Tuning a minibinder against a Streptomyces HAD family hydrolase

The target, a Streptomyces HAD family hydrolase or possibly one domain of it: MLPPAVANLLDVVITRQDTRPKPAPDGLHATLHQMDVPPEAAVFVGDSPTAMTAARAVGVVALGALWGWHPPAALRAAGADHLLPEPASIRPSLMHHLRLTGST

The starting binder, 77 residues long: SNSYTVTTALLIDESLKFSLRELIRLGIEIAEDLMREYGIDSYRLEIYDPNGNLIYAKEVRGKKGSIVRVRLPVAVV

Predicted structure:
Amino acid sequence: MLPPAVANLLDVVITRQDTRPKPAPDGLHATLHQMDVPPEAAVFVGDSPTAMTAARAVGVVALGALWGWHPPAALRAAGADHLLPEPASIRPSLMHHLRLTGST
Amino acid sequence: SNSYTVTTALLIDESLKFSLRELIRLGIEIAEDLMREYGIDSYRLEIYDPNGNLIYAKEVRGKKGSIVRVRLPVAVV
Repeated sequence: MLPPAVANLLDVVITRQDTRPKPAPDGLHATLHQMDVPPEAAVFVGDSPTAMTAARAVGVVALGALWGWHPPAALRAAGADHLLPEPASIRPSLMHHLRLTGST
Repeated sequence: SNSYTVTTALLIDESLKFSLRELIRLGIEIAEDLMREYGIDSYRLEIYDPNGNLIYAKEVRGKKGSIVRVRLPVAVV
């Protein structure tokens, strides 16, 4: 029987060491798989071209945060679906891209 | 039928430096704003971590009989 601390380390190691870093889509893919959520039901917010490239490769909605260090053109070229001018923009943008099923 | 379930994942790049607590707060605010915008006064909000553990739940009961179940998995990636 593995000690609890070793068991926790193995869980982390399996998740982290099985994925390549962005711009490869692997980390996002693994996270969605763990969550049992298809890419079309997810929204991703990042602030770099490598993050946008990874999101596009997975097929999630990609929101590019402009308060990072990268110019808007670089984020768009990498595949950002929308650009967020400031952190306060996250909430209204996520509301726009989130879906509700059922009647209103 | 009086059961609706919405599932949407919110993924935040680690570079944005959100704590899990901040991500939960953001999820609560978004869900409450959406319910208000759509006039939904009866709902159950459930926020999950990446491993599928329920880390926050809130139920609000209004006058309508239907309850919307909002499942919101969140992760820093």

The binder's first strand pairs backbone to backbone with target Ala41, Val43 and Val45, setting binder Leu11 among target Leu32, Met35 and Phe44. The binder's helix lies along target Ile90, Arg91, Leu94, Met95 and Leu98, while its fourth strand passes target Met35. All structures and binding outcomes here are computed predictions, judged by a model's scoring of the interface rather than measured.

Mutations are always in the binder, and each variant is made from the baseline, the best design so far.

Problem: What happens with Ala9Met, Asp13Ser, Glu32Arg and Tyr48Leu?

Solution: Predicted binding is weaker. On the first strand, Met9 reaches target Met35 but loses the backbone hydrogen bond to target Ala41, and the binder shifts. Ser13 gives up target Gly46, while positions 32 and 48 make no lasting contact. Crowding at position 9 is plausible but not isolated.

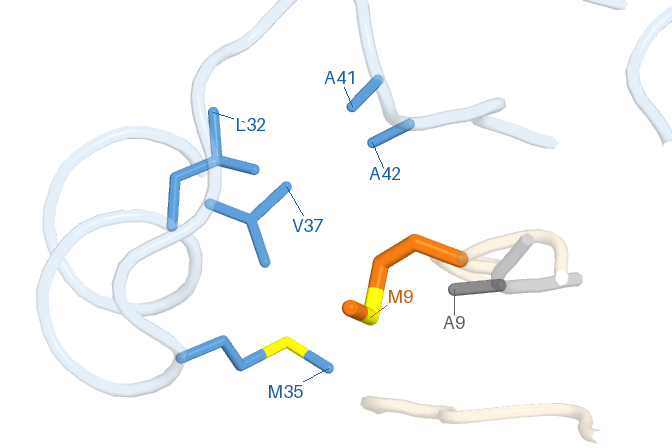
Ala9Met near target Met35, Val37 and Ala42, with the old side chain gray, the new one orange and target residues blue. Here and below, any dashes link polar atoms that lie close in one sampled model; the text counts only contacts that most of the models share.

Problem: How do Tyr4Phe, Ile30Leu, Glu37Pro and Pro73Ala fare?

Solution: The variant is inferior by the score. In the helix, Leu30 trades target Arg91 for Met95 and Leu98, and on the fourth strand Ala73 loses target Val37. Pro37 may also disturb the helix, since proline cannot donate a backbone hydrogen bond.

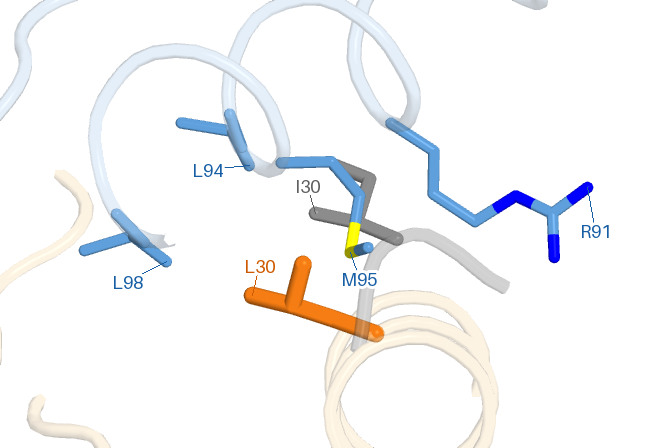
Ile30Leu beside target Arg91, Leu94, Met95 and Leu98.

Problem: What follows from Leu11Ile, Ile12Glu, Asp13Trp and Tyr38Ile?

Solution: By the model, this variant is far less likely to bind, and it has no reliable placement. Three consecutive residues of the pairing strand change, including Ile12, whose nonpolar contact with target Val45 would probably not suit a charge.

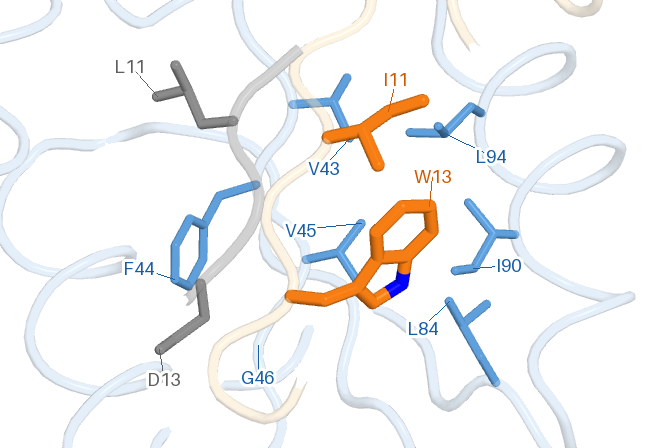
Leu11Ile and Asp13Trp laid onto the earlier pose, near target Val43, Phe44 and Val45.

Problem: What do Tyr4Trp, Ala9Leu, Asp13Leu and Ser15Leu do?

Solution: Predicted affinity is much lower. The first strand pairs instead with target Asp11, Val13, Thr15 and Gln17, and Trp4 meets target Asn8 and Leu10. Leu15 lacks the hydroxyl of Ser15, which hydrogen bonds to target Asp47 in the baseline.

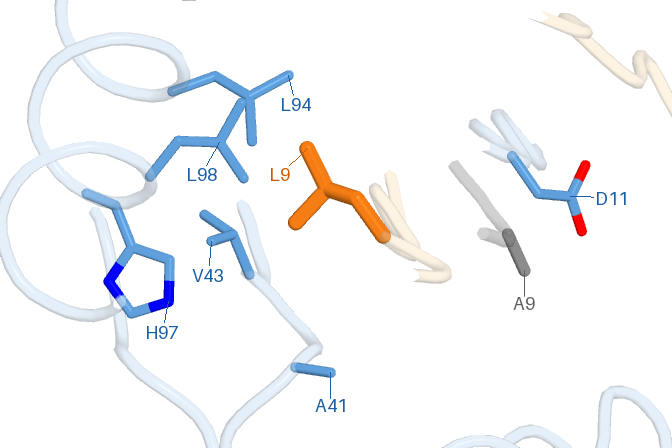
Ala9Leu near target Asp11 and Leu94, with the old binder laid onto the new pose.

Problem: How does Val74Tyr, on the fourth strand, compare?

Solution: Predicted binding is stronger, and this becomes the baseline. Either side chain only grazes target Met35, so local contacts do not explain the gain. It may be indirect: binder Leu16 adds target Gly46 and Ala65, and binder Thr8 adds target Leu94.

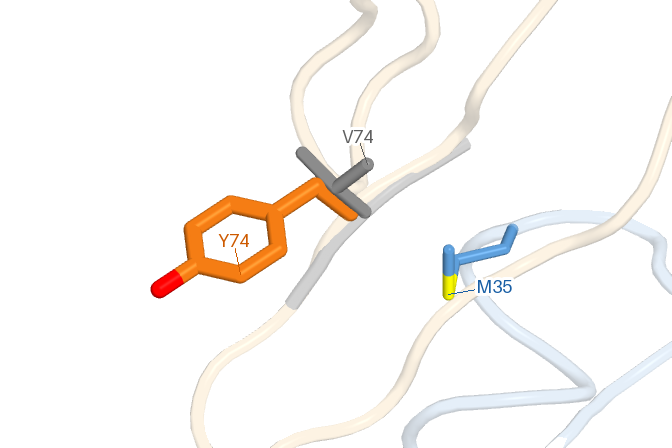
Val74Tyr beside target Met35.

Problem: What comes of Ser3Lys, Asp13Ser, Pro73Arg and Ala75Val?

Solution: The variant is superior by the score, and all four mutations join the baseline. The pose shifts. Where proline only brushes target Met35, Arg73 lies against target Thr31 and Met35, forms a salt bridge with Asp26 and hydrogen bonds to Gln34. Val75 moves from target Met35 to the nonpolar Leu28 and Phe44. Ser13 sacrifices a salt bridge with target Lys22 but removes a negative charge near target Asp47. Lys3 has no stable partner. The credit cannot be divided, and Asp13Ser also appears in an earlier losing variant.

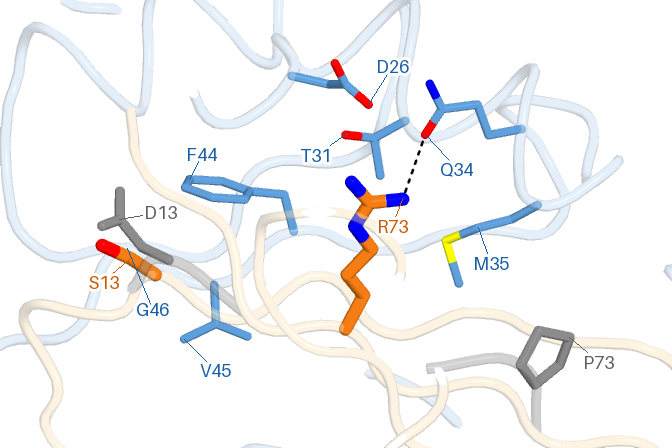
Asp13Ser and Pro73Arg with target Asp26, Gln34, Met35 and Phe44.

Problem: Where do Ala9Val, Tyr38Asn, Arg73Thr and Val76Asn lead?

Solution: Predicted affinity is lower. Thr73 loses the arginine's polar bonds and pairs with the backbone of target Val12 and Ile14, while Asn76 leaves target Pro25. Val9 keeps its strand pairing and Asn38 meets target Thr104, but binder Leu11 slips off target Leu32.

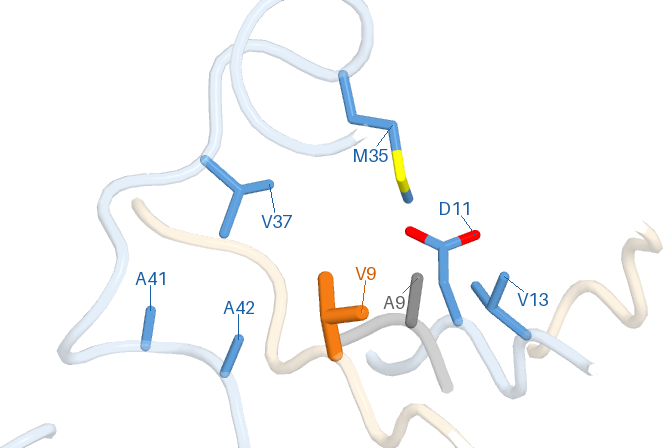
Ala9Val near target Met35, Val37 and Ala42, with the old binder laid onto the new pose.

Problem: What does Glu29Leu do in the helix?

Solution: Predicted binding is essentially unchanged, so the baseline keeps Glu29. Leucine rests against target Arg91 in place of a salt bridge, suggesting that this charge pair is dispensable.

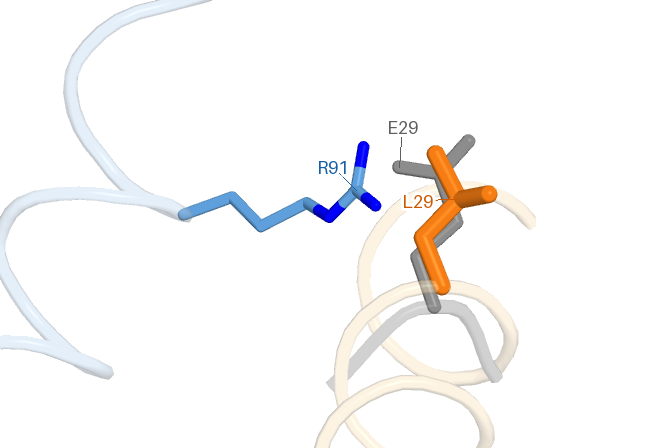
Glu29Leu beside target Arg91.

Problem: How about Thr7Arg, Ile30Val, Leu34Ala and Pro50Ile?

Solution: The model rates this variant less likely to bind. Val30 keeps its partners, but the short Ala34 loses target Met95 and Leu98, meeting target Leu9 as the binder shifts. Ile50 leaves target Pro25. A new backbone hydrogen bond from Arg7 to target Thr101 apparently cannot offset the lost packing.

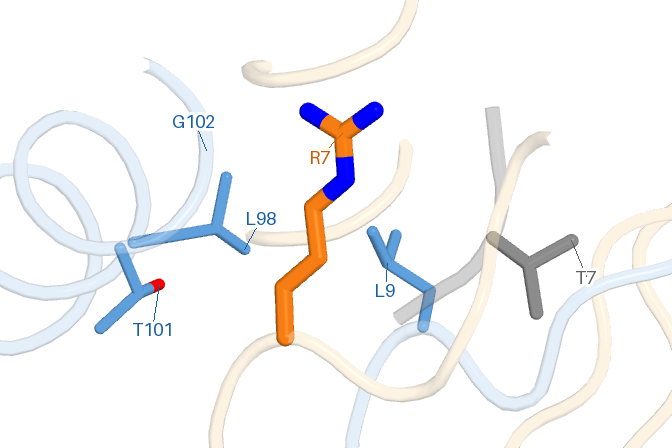
Thr7Arg near target Leu98 and Thr101, with the old binder laid onto the new pose.

Problem: What is the effect of Ala9Lys, Leu10Ile, Ser15Asn and Leu34Met?

Solution: Predicted binding is far weaker. Lys9 brings a charge into nonpolar surroundings and loses the backbone bond to target Ala41. Ile10 exchanges target Val43 and Ile90 for Leu94, Asn15 drops the hydrogen bond to target Asp47, and Met34 loses target Leu98. Any of these could contribute.

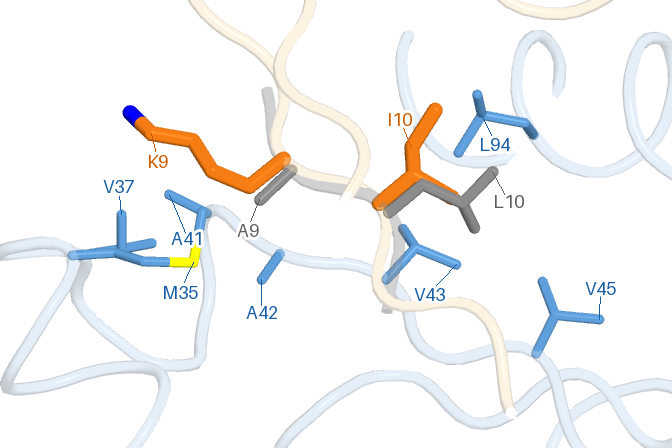
Ala9Lys and Leu10Ile with target Val37, Ala41, Val43 and Leu94.

Problem: How does Leu11Val fare on its own?

Solution: It is inferior by the score. Baseline Leu11 nestles among target Thr31, Leu32, Met35 and Phe44. Valine preserves the backbone pairing but reaches only Phe44 of that pocket, probably because it is a carbon shorter.

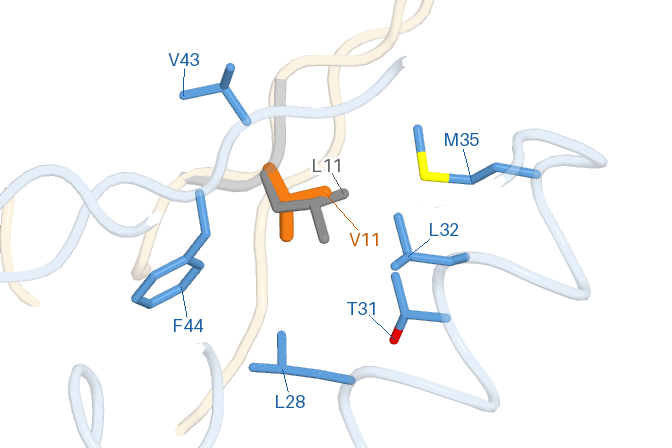
Leu11Val among target Thr31, Leu32, Met35 and Phe44.

Problem: And Asp33Met, in the helix?

Solution: Predicted affinity is lower. Met33 retains target Met95 but loses the salt bridge to target Arg91, and in the shifted pose the first strand loses its bonds to target Ala41. Asp33 thus seems a more important partner for that arginine than Glu29.

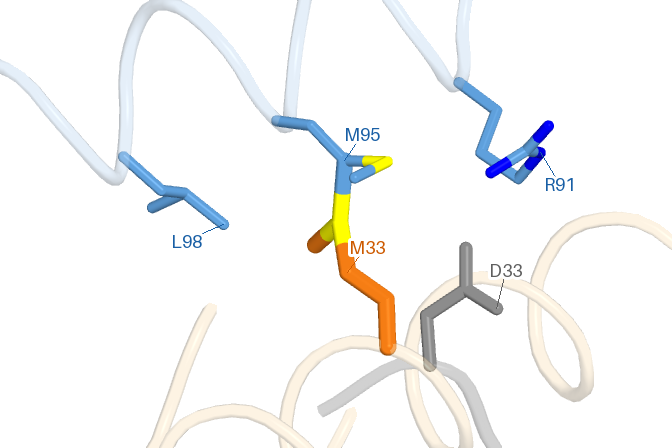
Asp33Met beside target Arg91, Met95 and Leu98.

Problem: What results from Leu11Met, Leu16Ile, Asp33Glu and Glu37Arg?

Solution: Binding is predicted to be much weaker. Met11 reaches target Leu28 and Val60 but leaves Met35, and Ile16 loses target Ala65. The helix forfeits salt bridges from position 33 to target Arg91 and from 37 to target Arg99. Keeping the charge at 33 does not preserve its bridge here.

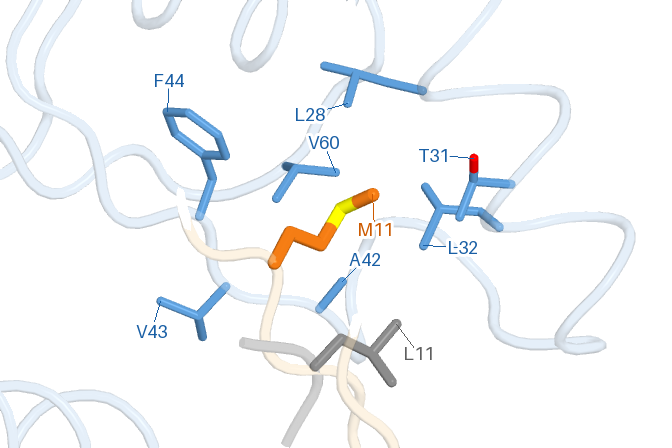
Leu11Met near target Leu28, Phe44 and Val60, with the old binder laid onto the new pose.

Problem: What does Leu11His do alone?

Solution: The variant is far inferior by the score. Histidine keeps the backbone bonds and touches target Leu28 and Phe44, but loses target Thr31, Leu32 and Met35. Its polar, rigid ring probably suits this oily pocket poorly.

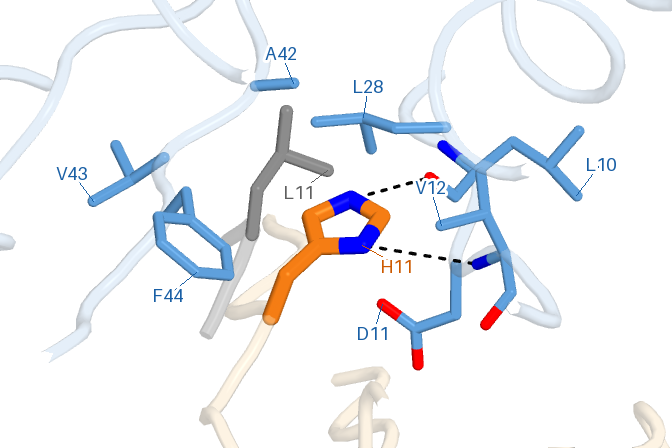
Leu11His near target Leu28, Val43 and Phe44.

Problem: How do Leu34Tyr, Tyr38Gln, Asn51Leu and Arg71Met compare?

Solution: Predicted affinity is far lower, and the binder docks differently. Baseline Arg71 hydrogen bonds to the backbone of target Met35, whereas Met71 pairs with target Ala7 and Leu9. Tyr34 exchanges target Met95 for Leu9, and positions 38 and 51 lose only marginal contacts.

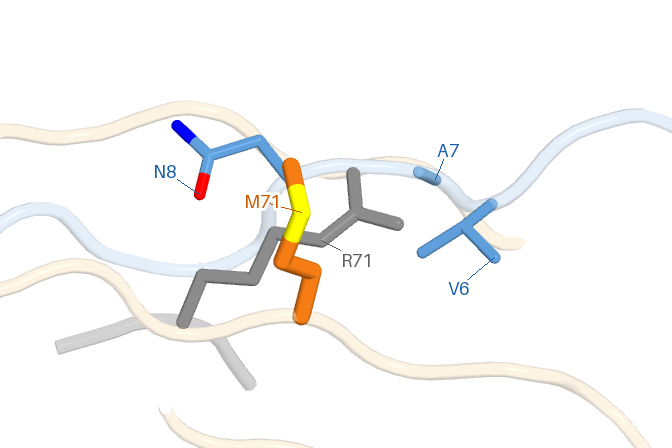
Arg71Met near target Val6, Ala7 and Asn8, with the old binder laid onto the new pose.

Problem: What about Leu72Asp, on the fourth strand?

Solution: Binding is less likely, by the model. Neither residue holds a contact with the target, yet binder Arg73 loses its bridge to target Asp26 and binder Val76 leaves target Pro25. Leucine may support the binder's own fold, and aspartate is generally a poor strand former.

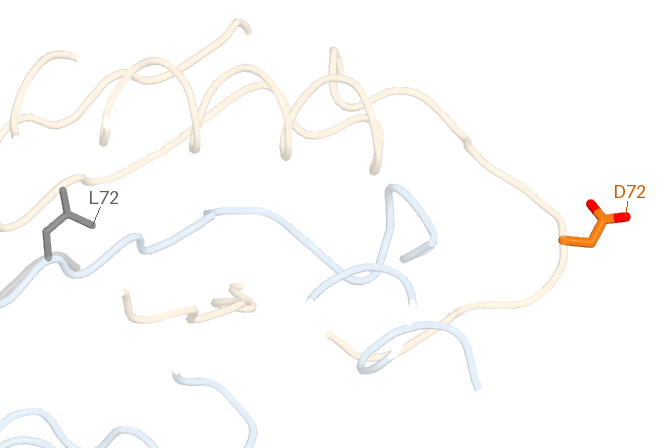
Leu72Asp, with the old binder laid onto the new pose and no target residue near enough to draw.

Problem: What happens with Leu11Ile, Glu29Asp, Glu37Gln and Arg71Lys?

Solution: Predicted binding is much weaker, in a different pose. Ile11 and Lys71 both lose target Met35, and neutral Gln37 cannot keep the salt bridge to target Arg99. Asp29 still pairs with target Arg91.

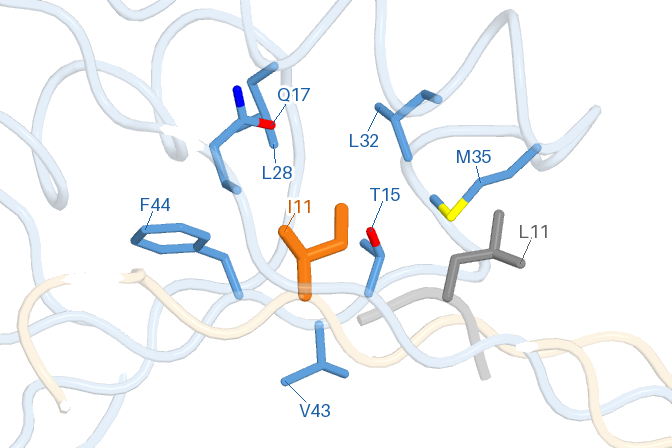
Leu11Ile near target Thr15, Leu28, Leu32 and Phe44, with the old binder laid onto the new pose.

Problem: Where do Val6Ala, Leu10Asn, Asp33Glu and Val76Thr lead?

Solution: The model finds this variant far less likely to bind and cannot place it reliably. Polar replacements for Leu10, which contacts target Val43 and Ile90, and Val76, which contacts target Pro25, are plausible causes, though neither is isolated.

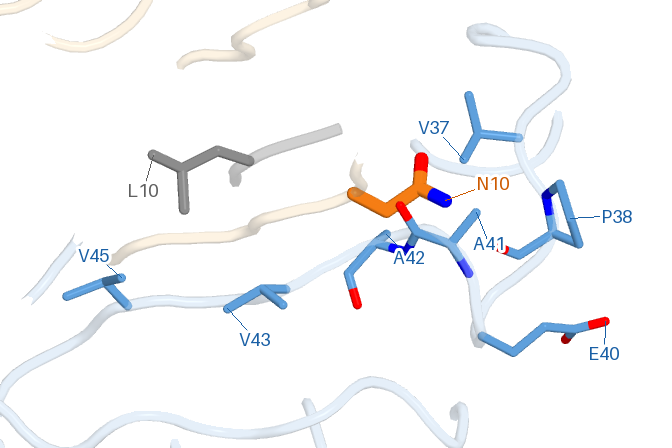
Leu10Asn laid onto the earlier pose, near target Ala42, Val43 and Val45.

The best design overall carries Ser3Lys, Asp13Ser, Pro73Arg, Val74Tyr and Ala75Val, and its interface is confidently predicted: SNKYTVTTALLISESLKFSLRELIRLGIEIAEDLMREYGIDSYRLEIYDPNGNLIYAKEVRGKKGSIVRVRLRYVVV

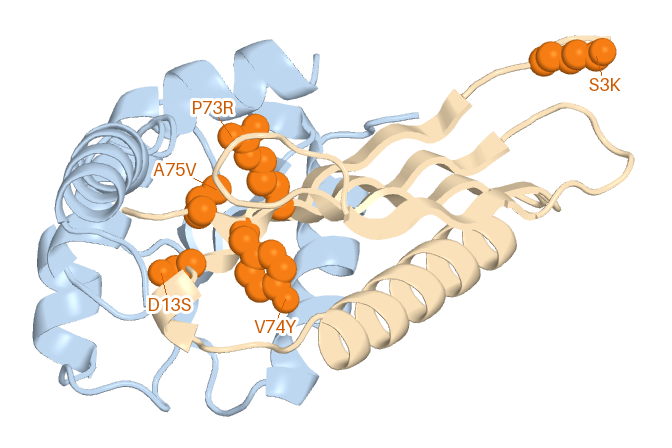
The final complex, with the target pale blue, the binder pale orange and side chains that differ from the start as orange spheres.

For this target, the predictions favor a binder strand paired with target Ala41, Val43 and Val45, with leucine at position 11 filling the adjacent nonpolar pocket. They also favor Asp33 facing target Arg91, Leu72 and Tyr74, while position 29 tolerates leucine.

Combined mutations give less certain support to a small Ala9, nonpolar Leu10, Leu34 and Val75, a hydrogen-bonding Ser15, an acidic Glu37 facing target Arg99, and arginines at 71 and 73 near target Met35 and Asp26. The predictions argue against a shorter or polar residue at 11, losing the salt bridge at 33, aspartate at 72 and, more tentatively, bulk at 9.